Client: My target is a Paenibacillus response regulator of the LytR/AlgR family, possibly just one domain: MNVAICDDDINVANLIDDILSNMCVMEFSSDVFLSGGDLLRCLQSGSHYNIYLLDIEMPGQNGIEIASVIREQDRDAIIIFITDHKEYVYEVFEVLPFRFLRKPVTAQKLSRILLDAAAHIQVSKRLFFLPFPPSARSTLKCP

My starting minibinder is: MLFEIAGRVMLAVFEDDPVETARSILRRYRGELGPETRRMGEEATTEGDYQDVALAAYEVAKARQ

Predicted structure:
Amino acid sequence: MNVAICDDDINVANLIDDILSNMCVMEFSSDVFLSGGDLLRCLQSGSHYNIYLLDIEMPGQNGIEIASVIREQDRDAIIIFITDHKEYVYEVFEVLPFRFLRKPVTAQKLSRILLDAAAHIQVSKRLFFLPFPPSARSTLKCP
Amino acid sequence: MLFEIAGRVMLAVFEDDPVETARSILRRYRGELGPETRRMGEEATTEGDYQDVALAAYEVAKARQ
């Protein structure tokens, strides 16, 4: 499961990244972007993520503008806004986010949202009849 | 009205008790919801469930435009 983390606050980005790496039930591969411009340049180069964790207020490009670009490329992407700015709530509906999460981020809330997102993705894959082998090679362990 | 309800339910995430806040809003405005959105609200139990209700209400409101 590939995750993009986009927040200009390095402390928030690192907290989110730590939560992801400590999730035992699920393995996430994450990339951290400290600006919207960096994420957009990565997307323009052809990179894609299953899940986008976006802050809304960032210098230069706000998270809703970034989400609009993502939706132009991928209608099925999971977009999760993580913010402390309630004034954007009505605006975010236009990009059809999966979840809206209030800062400060907690491991409990983010872990639940990510498990729900992973389950949502699995349902979508079954609708496309992917030749997905069952867990015939179970090599991951959680302590 | 339905768009406003969707926004108020989503804004519940900023309250001390997001689940009870969202539940209260949906009860107060039950008559303004379509049947599918109303059913979703009656079955909702988690904060994520109520965000699903808000998104469904938004989609219904948008379709009525």
């Amino acid at each position: 499961m590939n995750v993009a983390i986009c927040d200009d606050d390095i402390n928030v980005a690192n907290l989110i990244d730590d939560i992801l790496s400590n999730m035992c039930v699920m393995e996430f591969s994450s990339d951290v972007f400290l600006s919207g411009g960096d994420l957009l340049r990565c997307l323009q180069s052809g990179s894609h993520y299953n899940i986008y964790l976006l802050d809304i207020e960032m210098p230069g490009q706000n998270g809703i503008e970034i989400a609009s670009v993502i939706r132009e490329q991928d209608r099925d992407a999971i977009i999760i806004f993580i913010t402390d700015h309630k004034e954007y709530v009505y605006e975010v509906f236009e990009v059809l986010p999966f979840r809206f999460l209030r800062k400060p981020v907690t491991a409990q809330k983010l872990s639940r949202i990510l498990l729900d997102a992973a389950a949502h993705i699995q349902v979508s894959k079954r609708l496309f009849f992917l030749p997905f082998p069952p867990s015939a090679r179970s090599t991951l362990k959680c302590p | 009205m339905l768009f406003e309800i969707a926004g108020r339910v989503m804004l519940a995430v900023f309250e001390d008790d997001p689940v009870e806040t969202a539940r209260s809003i949906l009860r107060r405005y039950r008559g303004e919801l379509g049947p599918e959105t109303r059913r979703m609200g009656e079955e909702a139990t988690t904060e994520g469930d109520y965000q699903d209700v808000a998104l469904a209400a938004y989609e219904v409101a948008k379709a009525r435009q």

Where do they meet?

Consultant: Binder helices 1 and 4 cover a hydrophobic target patch of V89, Y90, F93, L96 and F100, bordered by K86, E94, R99 and R102. Throughout, residues numbered above 65 are the target's and the rest are the binder's. All structures and binding effects here are computed, not measured.

Client: The first trial is L55I+E59P. L55 rests against F93 and P97, and E59 against L96. Judge the variant: does binding drop?

Consultant: Yes, predicted binding drops sharply. I55 keeps only F93, P59 has no lasting contact, and Y58 loses L96. Proline lacks the amide hydrogen a helix needs and probably distorts helix 4, though L55I may contribute. The starting design remains the parent, our best so far.

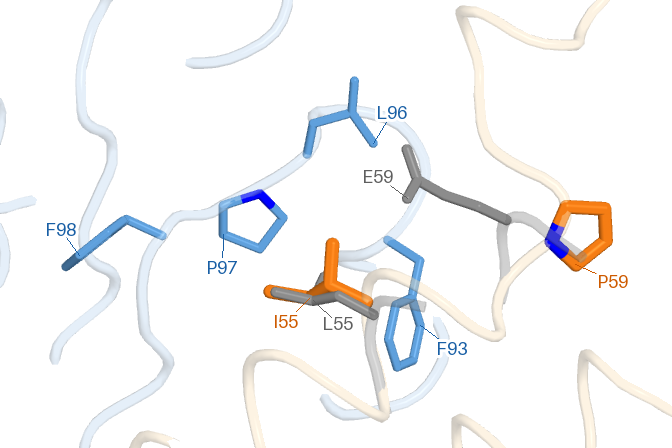
L55I+E59P beside target F93, L96 and P97, with old side chains gray, new ones orange and target residues blue. Throughout, dashed lines are the polar contacts of just the one model drawn; the text follows the consensus of the predictions, so the two can differ.

Client: In E4R+F14M, the old E4 touches and hydrogen-bonds to Y90. F14 nestles among D84, K86, F100 and R102, with a backbone hydrogen bond to R102. Should I expect binding to stay intact, or change?

Consultant: Expect a large change for the worse. The variant cannot be placed reliably, so its contacts are unknown. Flexible methionine may replace the ring poorly, but E4R could also be responsible.

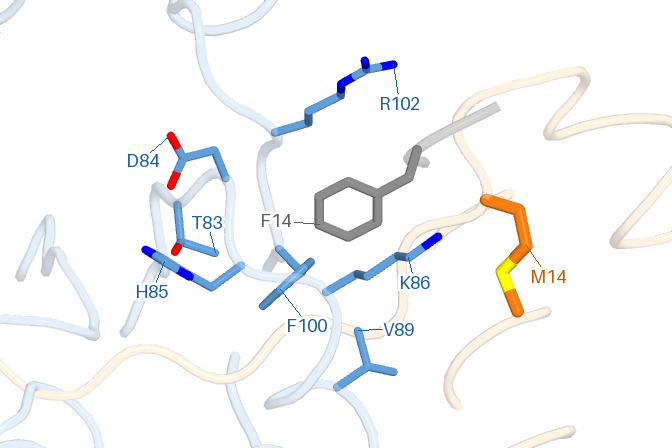
F14M overlaid on the parent's pose, near target D84, K86, F100 and R102.

Client: F14Y+Q51E changes that ring and Q51, which lies against R99 and F100 and hydrogen-bonds to the F100 backbone. Before I order it, does it hurt binding?

Consultant: Yes, predicted binding suffers badly, and no dependable pose emerges. Tyrosine's hydroxyl may not fit, while glutamate cannot donate a hydrogen bond as glutamine can.

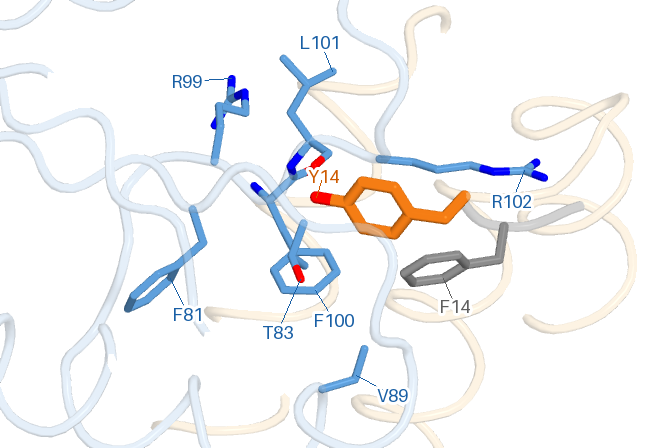
F14Y superimposed on the parent's pose, near target T83, V89, F100 and R102.

Client: In T37I+A57V+Y58W, only Y58 starts with steady contacts, touching F93, E94 and L96 and hydrogen-bonding to E94. What is the expected affinity change?

Consultant: A predicted increase, making this the parent. W58 lies against F93 and E94 without the hydrogen bond, and binder E47 gains a salt bridge to K109. The broader ring may cover F93 better, or I37 and V57, still without steady target contacts, may firm up the binder.

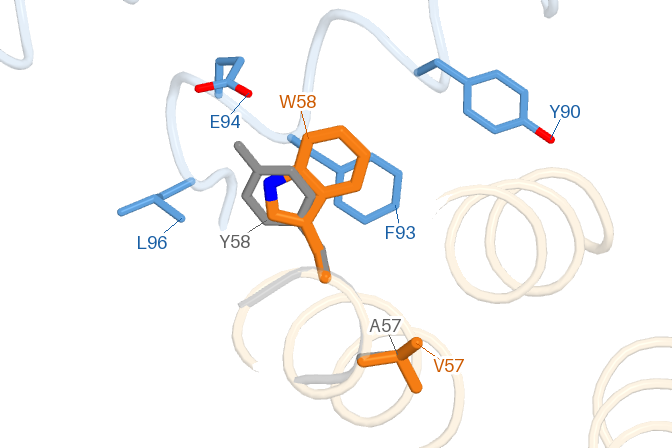
Y58W and A57V, with target Y90, F93, E94 and L96.

Client: E4N+D52H+A54F comes next. E4 hydrogen-bonds to Y90, D52 forms a salt bridge with R99, and A54 touches F93. Is it harmful or helpful?

Consultant: Very harmful, apparently: the prediction finds no trustworthy placement. Histidine gives up the negative charge facing R99, and phenylalanine probably crowds F93, though no edit is tested alone.

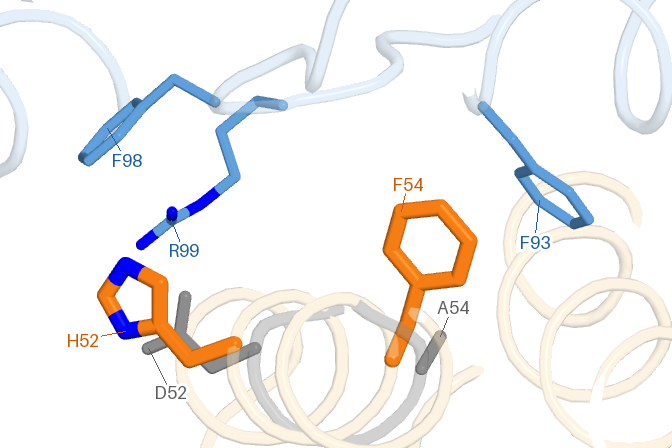
D52H and A54F near target F93, F98 and R99.

Client: In G7S+A54P, the old G7 only grazes V89, Y90 and F93, while A54 meets F93. Does binding drop?

Consultant: Yes, it is predicted to drop steeply. S7 and L11 now touch Y90 and P54 retains F93, but the E47 bridge to K109 disappears. Proline in helix 4 is again a likely culprit, with backbone strain outweighing any added contact.

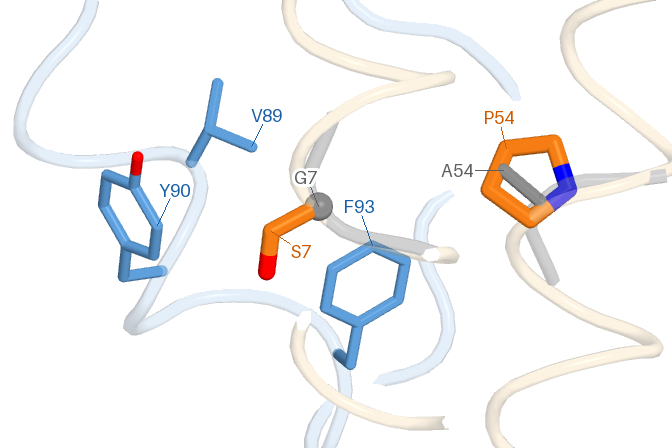
G7S+A54P by target V89, Y90 and F93, with the old binder overlaid on the new pose.

Client: R8W+V13Y replaces R8, which skims Y90, and V13, which touches F100. Should I expect that to leave binding intact?

Consultant: No, expect a change much for the worse. W8 still only skims Y90, while Y13 reaches F100, L101 and R102 and makes a backbone hydrogen bond to R102. These contacts don't explain the loss.

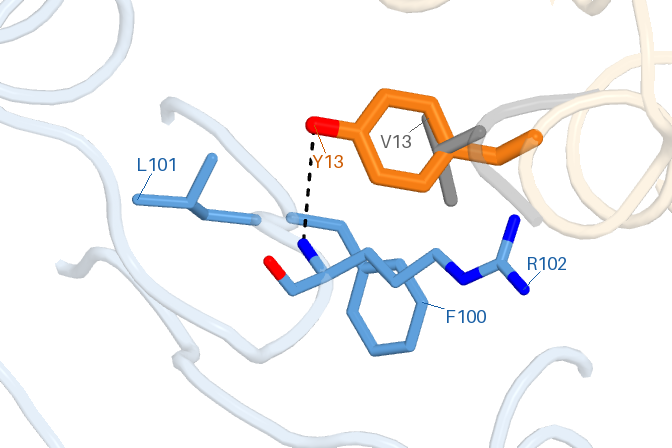
V13Y beside target F100, L101 and R102.

Client: For V53I+E59L, V53 has no steady target contact and E59 now just brushes L96. Before it goes on the order sheet, does it hurt binding?

Consultant: No, it is predicted to help, and both edits join the parent. Neither new residue adds contact. L55 shifts from F93 and P97 to L96, and G48 loses its backbone hydrogen bond to R99. The contacts offer no clear explanation; better packing within the binder is one possibility.

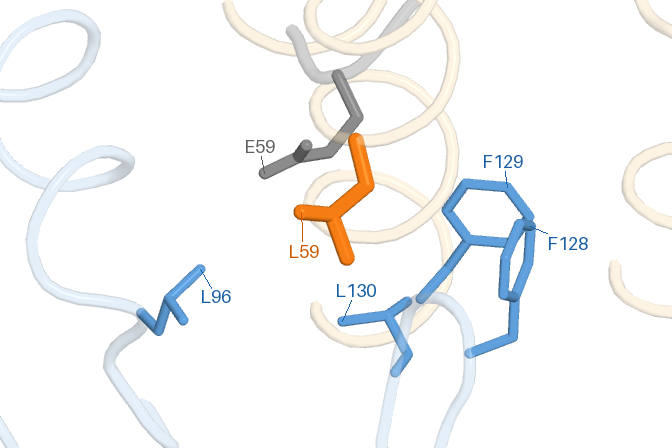
E59L with target L96, F128, F129 and L130.

Client: A54W+W58M changes A54, against F93, and W58, currently against F93, E94 and L96. What affinity change is expected?

Consultant: A large predicted decrease. W54 reaches F93 and P97, M58 keeps only F93, and the binder shifts. It gains some contacts elsewhere, but A6 and M10 lose F93. Bulk at 54 probably pries the interface apart, and losing the ring at 58 may add to the cost.

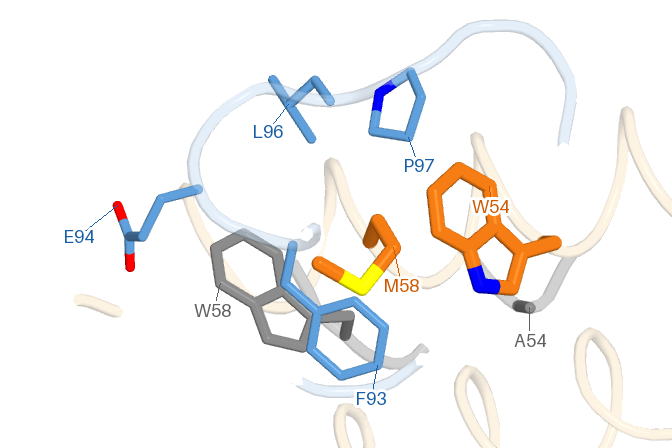
A54W+W58M near target F93, E94, L96 and P97.

Client: In G7Y+M10L, G7 scarcely reaches V89, Y90 and F93, while M10 sits against V89, F93 and F100. Harmful or helpful?

Consultant: Helpful, according to the prediction, so this becomes the parent. Y7 settles against V89, Y90 and F93, and L10 keeps methionine's partners. L55 returns from L96 to F93, and E4 loses its hydrogen bond to Y90. The ring plausibly fills hydrophobic space that glycine leaves empty, though leucine may share the credit.

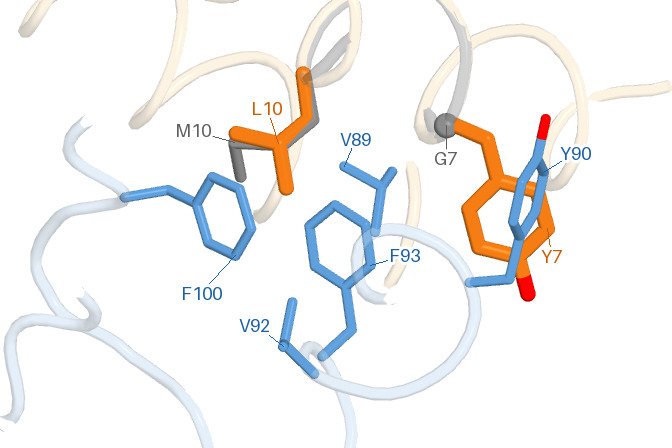
G7Y+M10L beside target V89, Y90, F93 and F100.

Client: Judge G48D+W58I. In this parent, G48 makes a backbone hydrogen bond to R99, and W58 touches F93 and E94. Does binding drop?

Consultant: Yes, modelled binding drops heavily. D48 forms salt bridges with R99 and R112 but sits near the negative D116. I58 keeps only F93, A54 loses F93, and L59 gains L96. Repulsion, the smaller side chain at 58, or both may outweigh the new bridges.

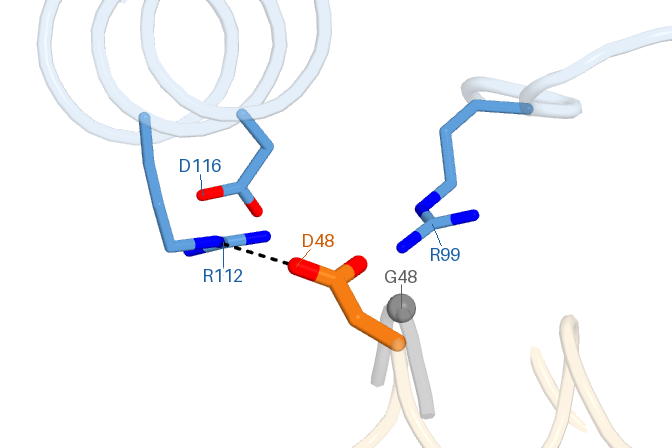
G48D with target R99, R112 and D116.

Client: Consider L10I+F14K+K62H. L10 touches V89, F93 and F100; F14 lies among D84, H85, K86, F100 and R102; K62 pairs with E94. Should I expect binding to hold or change?

Consultant: Expect it to change greatly for the worse, with no reliable pose. Lysine at 14 would put positive charge near K86 and R102. Isoleucine also suits helices less than leucine, and histidine would probably weaken the pairing with E94.

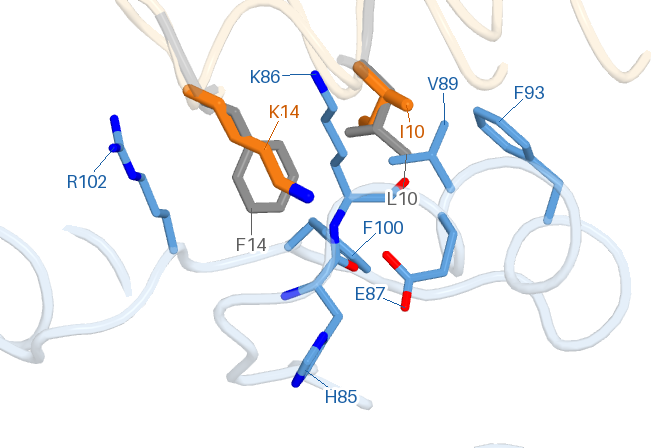
F14K and L10I overlaid on the parent's pose, near target K86, V89, F93, F100 and R102.

Client: Y7G+G41A+W58Y restores two starting residues. Y7 covers V89, Y90 and F93, W58 meets F93 and E94, and G41, in helix 3, has no steady contact. Before I order it, does it hurt?

Consultant: Yes, predicted binding suffers. G7 hardly reaches its neighbors, Y58 retains F93 and E94, and L55 slips from F93 to L96. This fits a benefit from the larger rings, without separating their effects from G41A.

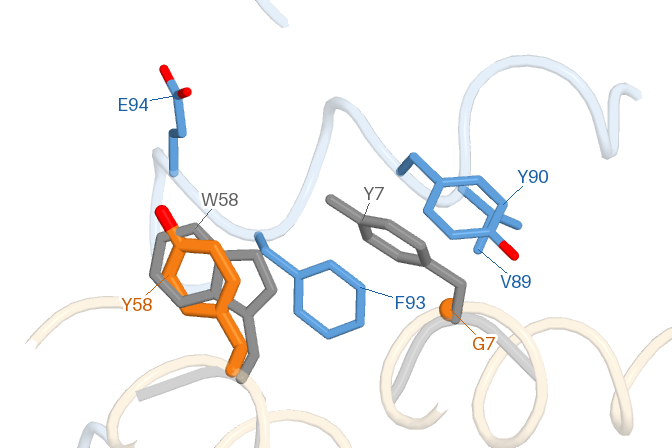
Y7G and W58Y beside target V89, Y90, F93 and E94.

Client: F14R+L55I replaces F14, in its niche by K86, F100 and R102, and L55, on F93. What is the expected affinity change?

Consultant: A large computed decrease, and the placement is uncertain. Arginine may be repelled by K86 and R102. Every F14 replacement so far accompanies an unreliable pose, suggesting that phenylalanine matters, though each comes with other edits.

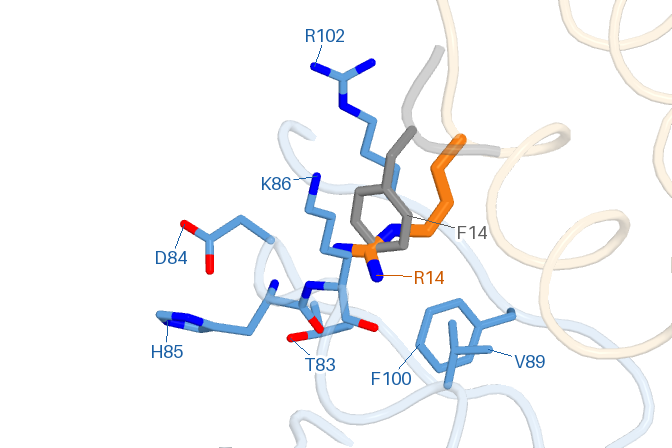
F14R superimposed on the parent's pose, near target D84, K86, F100 and R102.

Client: In E15K+L59N, loop residue E15 only grazes R102, and L59 only grazes L96. Is that harmful or helpful?

Consultant: Harmful, the prediction suggests. K15 and N59 make the same faint contacts, so packing doesn't explain it. Lysine may repel R102, and asparagine favors helices less than leucine does.

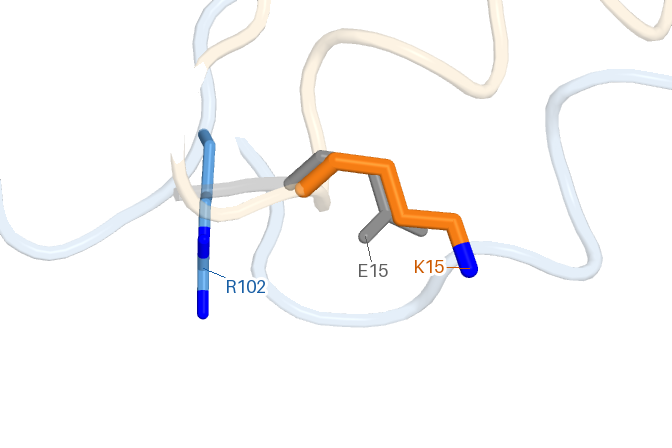
E15K beside target R102.

Client: Judge Y7H+K62L, where Y7 lies on V89, Y90 and F93, and K62 forms a salt bridge with E94. Does binding drop?

Consultant: Yes, predicted binding drops. H7 keeps tyrosine's partners, but L62 has no lasting target contact. The lost bridge is a plausible cause, as is a smaller, more polar ring on a hydrophobic patch.

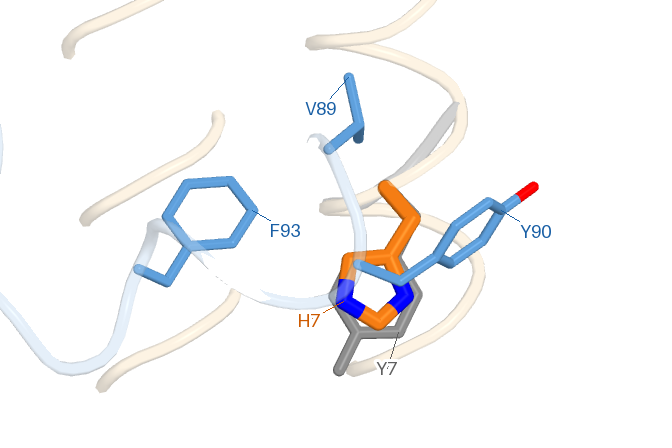
Y7H with target V89, Y90 and F93.

Client: L10Y+E15D+W58Y changes L10, on V89, F93 and F100; E15, brushing R102; and W58, on F93 and E94. Should I expect binding to stay intact?

Consultant: No, expect a large change for the worse. Y10 adds V92, D15 still brushes R102, and Y58 touches F93 and hydrogen-bonds to E94, while L55 loses F93. Tyrosine may be too bulky or polar at 10, although the other edits could contribute.

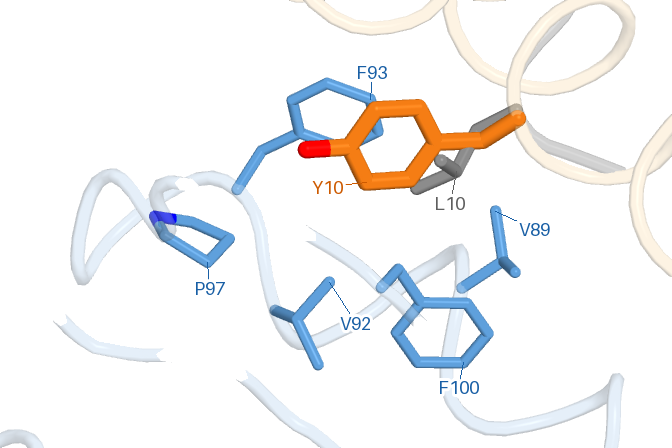
L10Y among target V89, V92, F93 and F100.

Client: Which design comes out best?

Consultant: The one carrying G7Y+M10L+T37I+V53I+A57V+Y58W+E59L. It is predicted to bind far better than the start, with a confidently modelled interface. Its sequence is: MLFEIAYRVLLAVFEDDPVETARSILRRYRGELGPEIRRMGEEATTEGDYQDIALAVWLVAKARQ

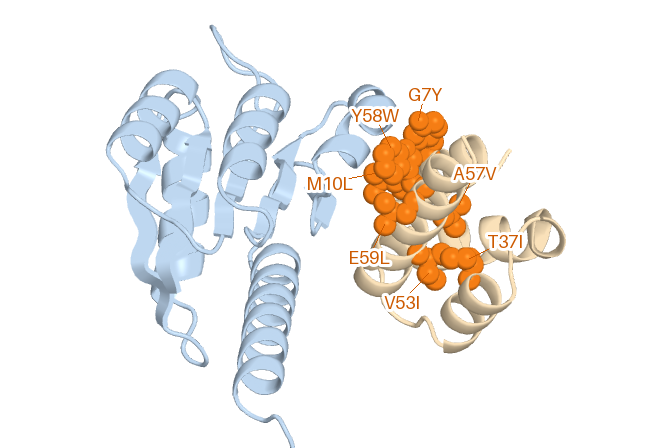
The final complex, with the target pale blue, the binder pale orange and side chains that differ from the start as orange spheres.

Client: So what does this target want from a binder?

Consultant: The predictions favor hydrophobic cover over target V89, Y90, F93 and F100, though combined edits make each assignment an inference. On binder helix 1, that means an aromatic Y7, aliphatic L10 and L11, and phenylalanine at 14. On helix 4, they favor a small A54, leucine at 55 and a broad W58, all against F93. Polar contacts border the patch: G48 and acidic D52 engage R99, Q51 hydrogen-bonds to the F100 backbone, and basic K62 pairs with E94.

They disfavor proline in helix 4, bulk at 54, tyrosine at 10, nonaromatic residues at 58, replacing F14, and positive charge near R102. Added contacts alone are a poor guide, since several variants gain them and still lose predicted affinity.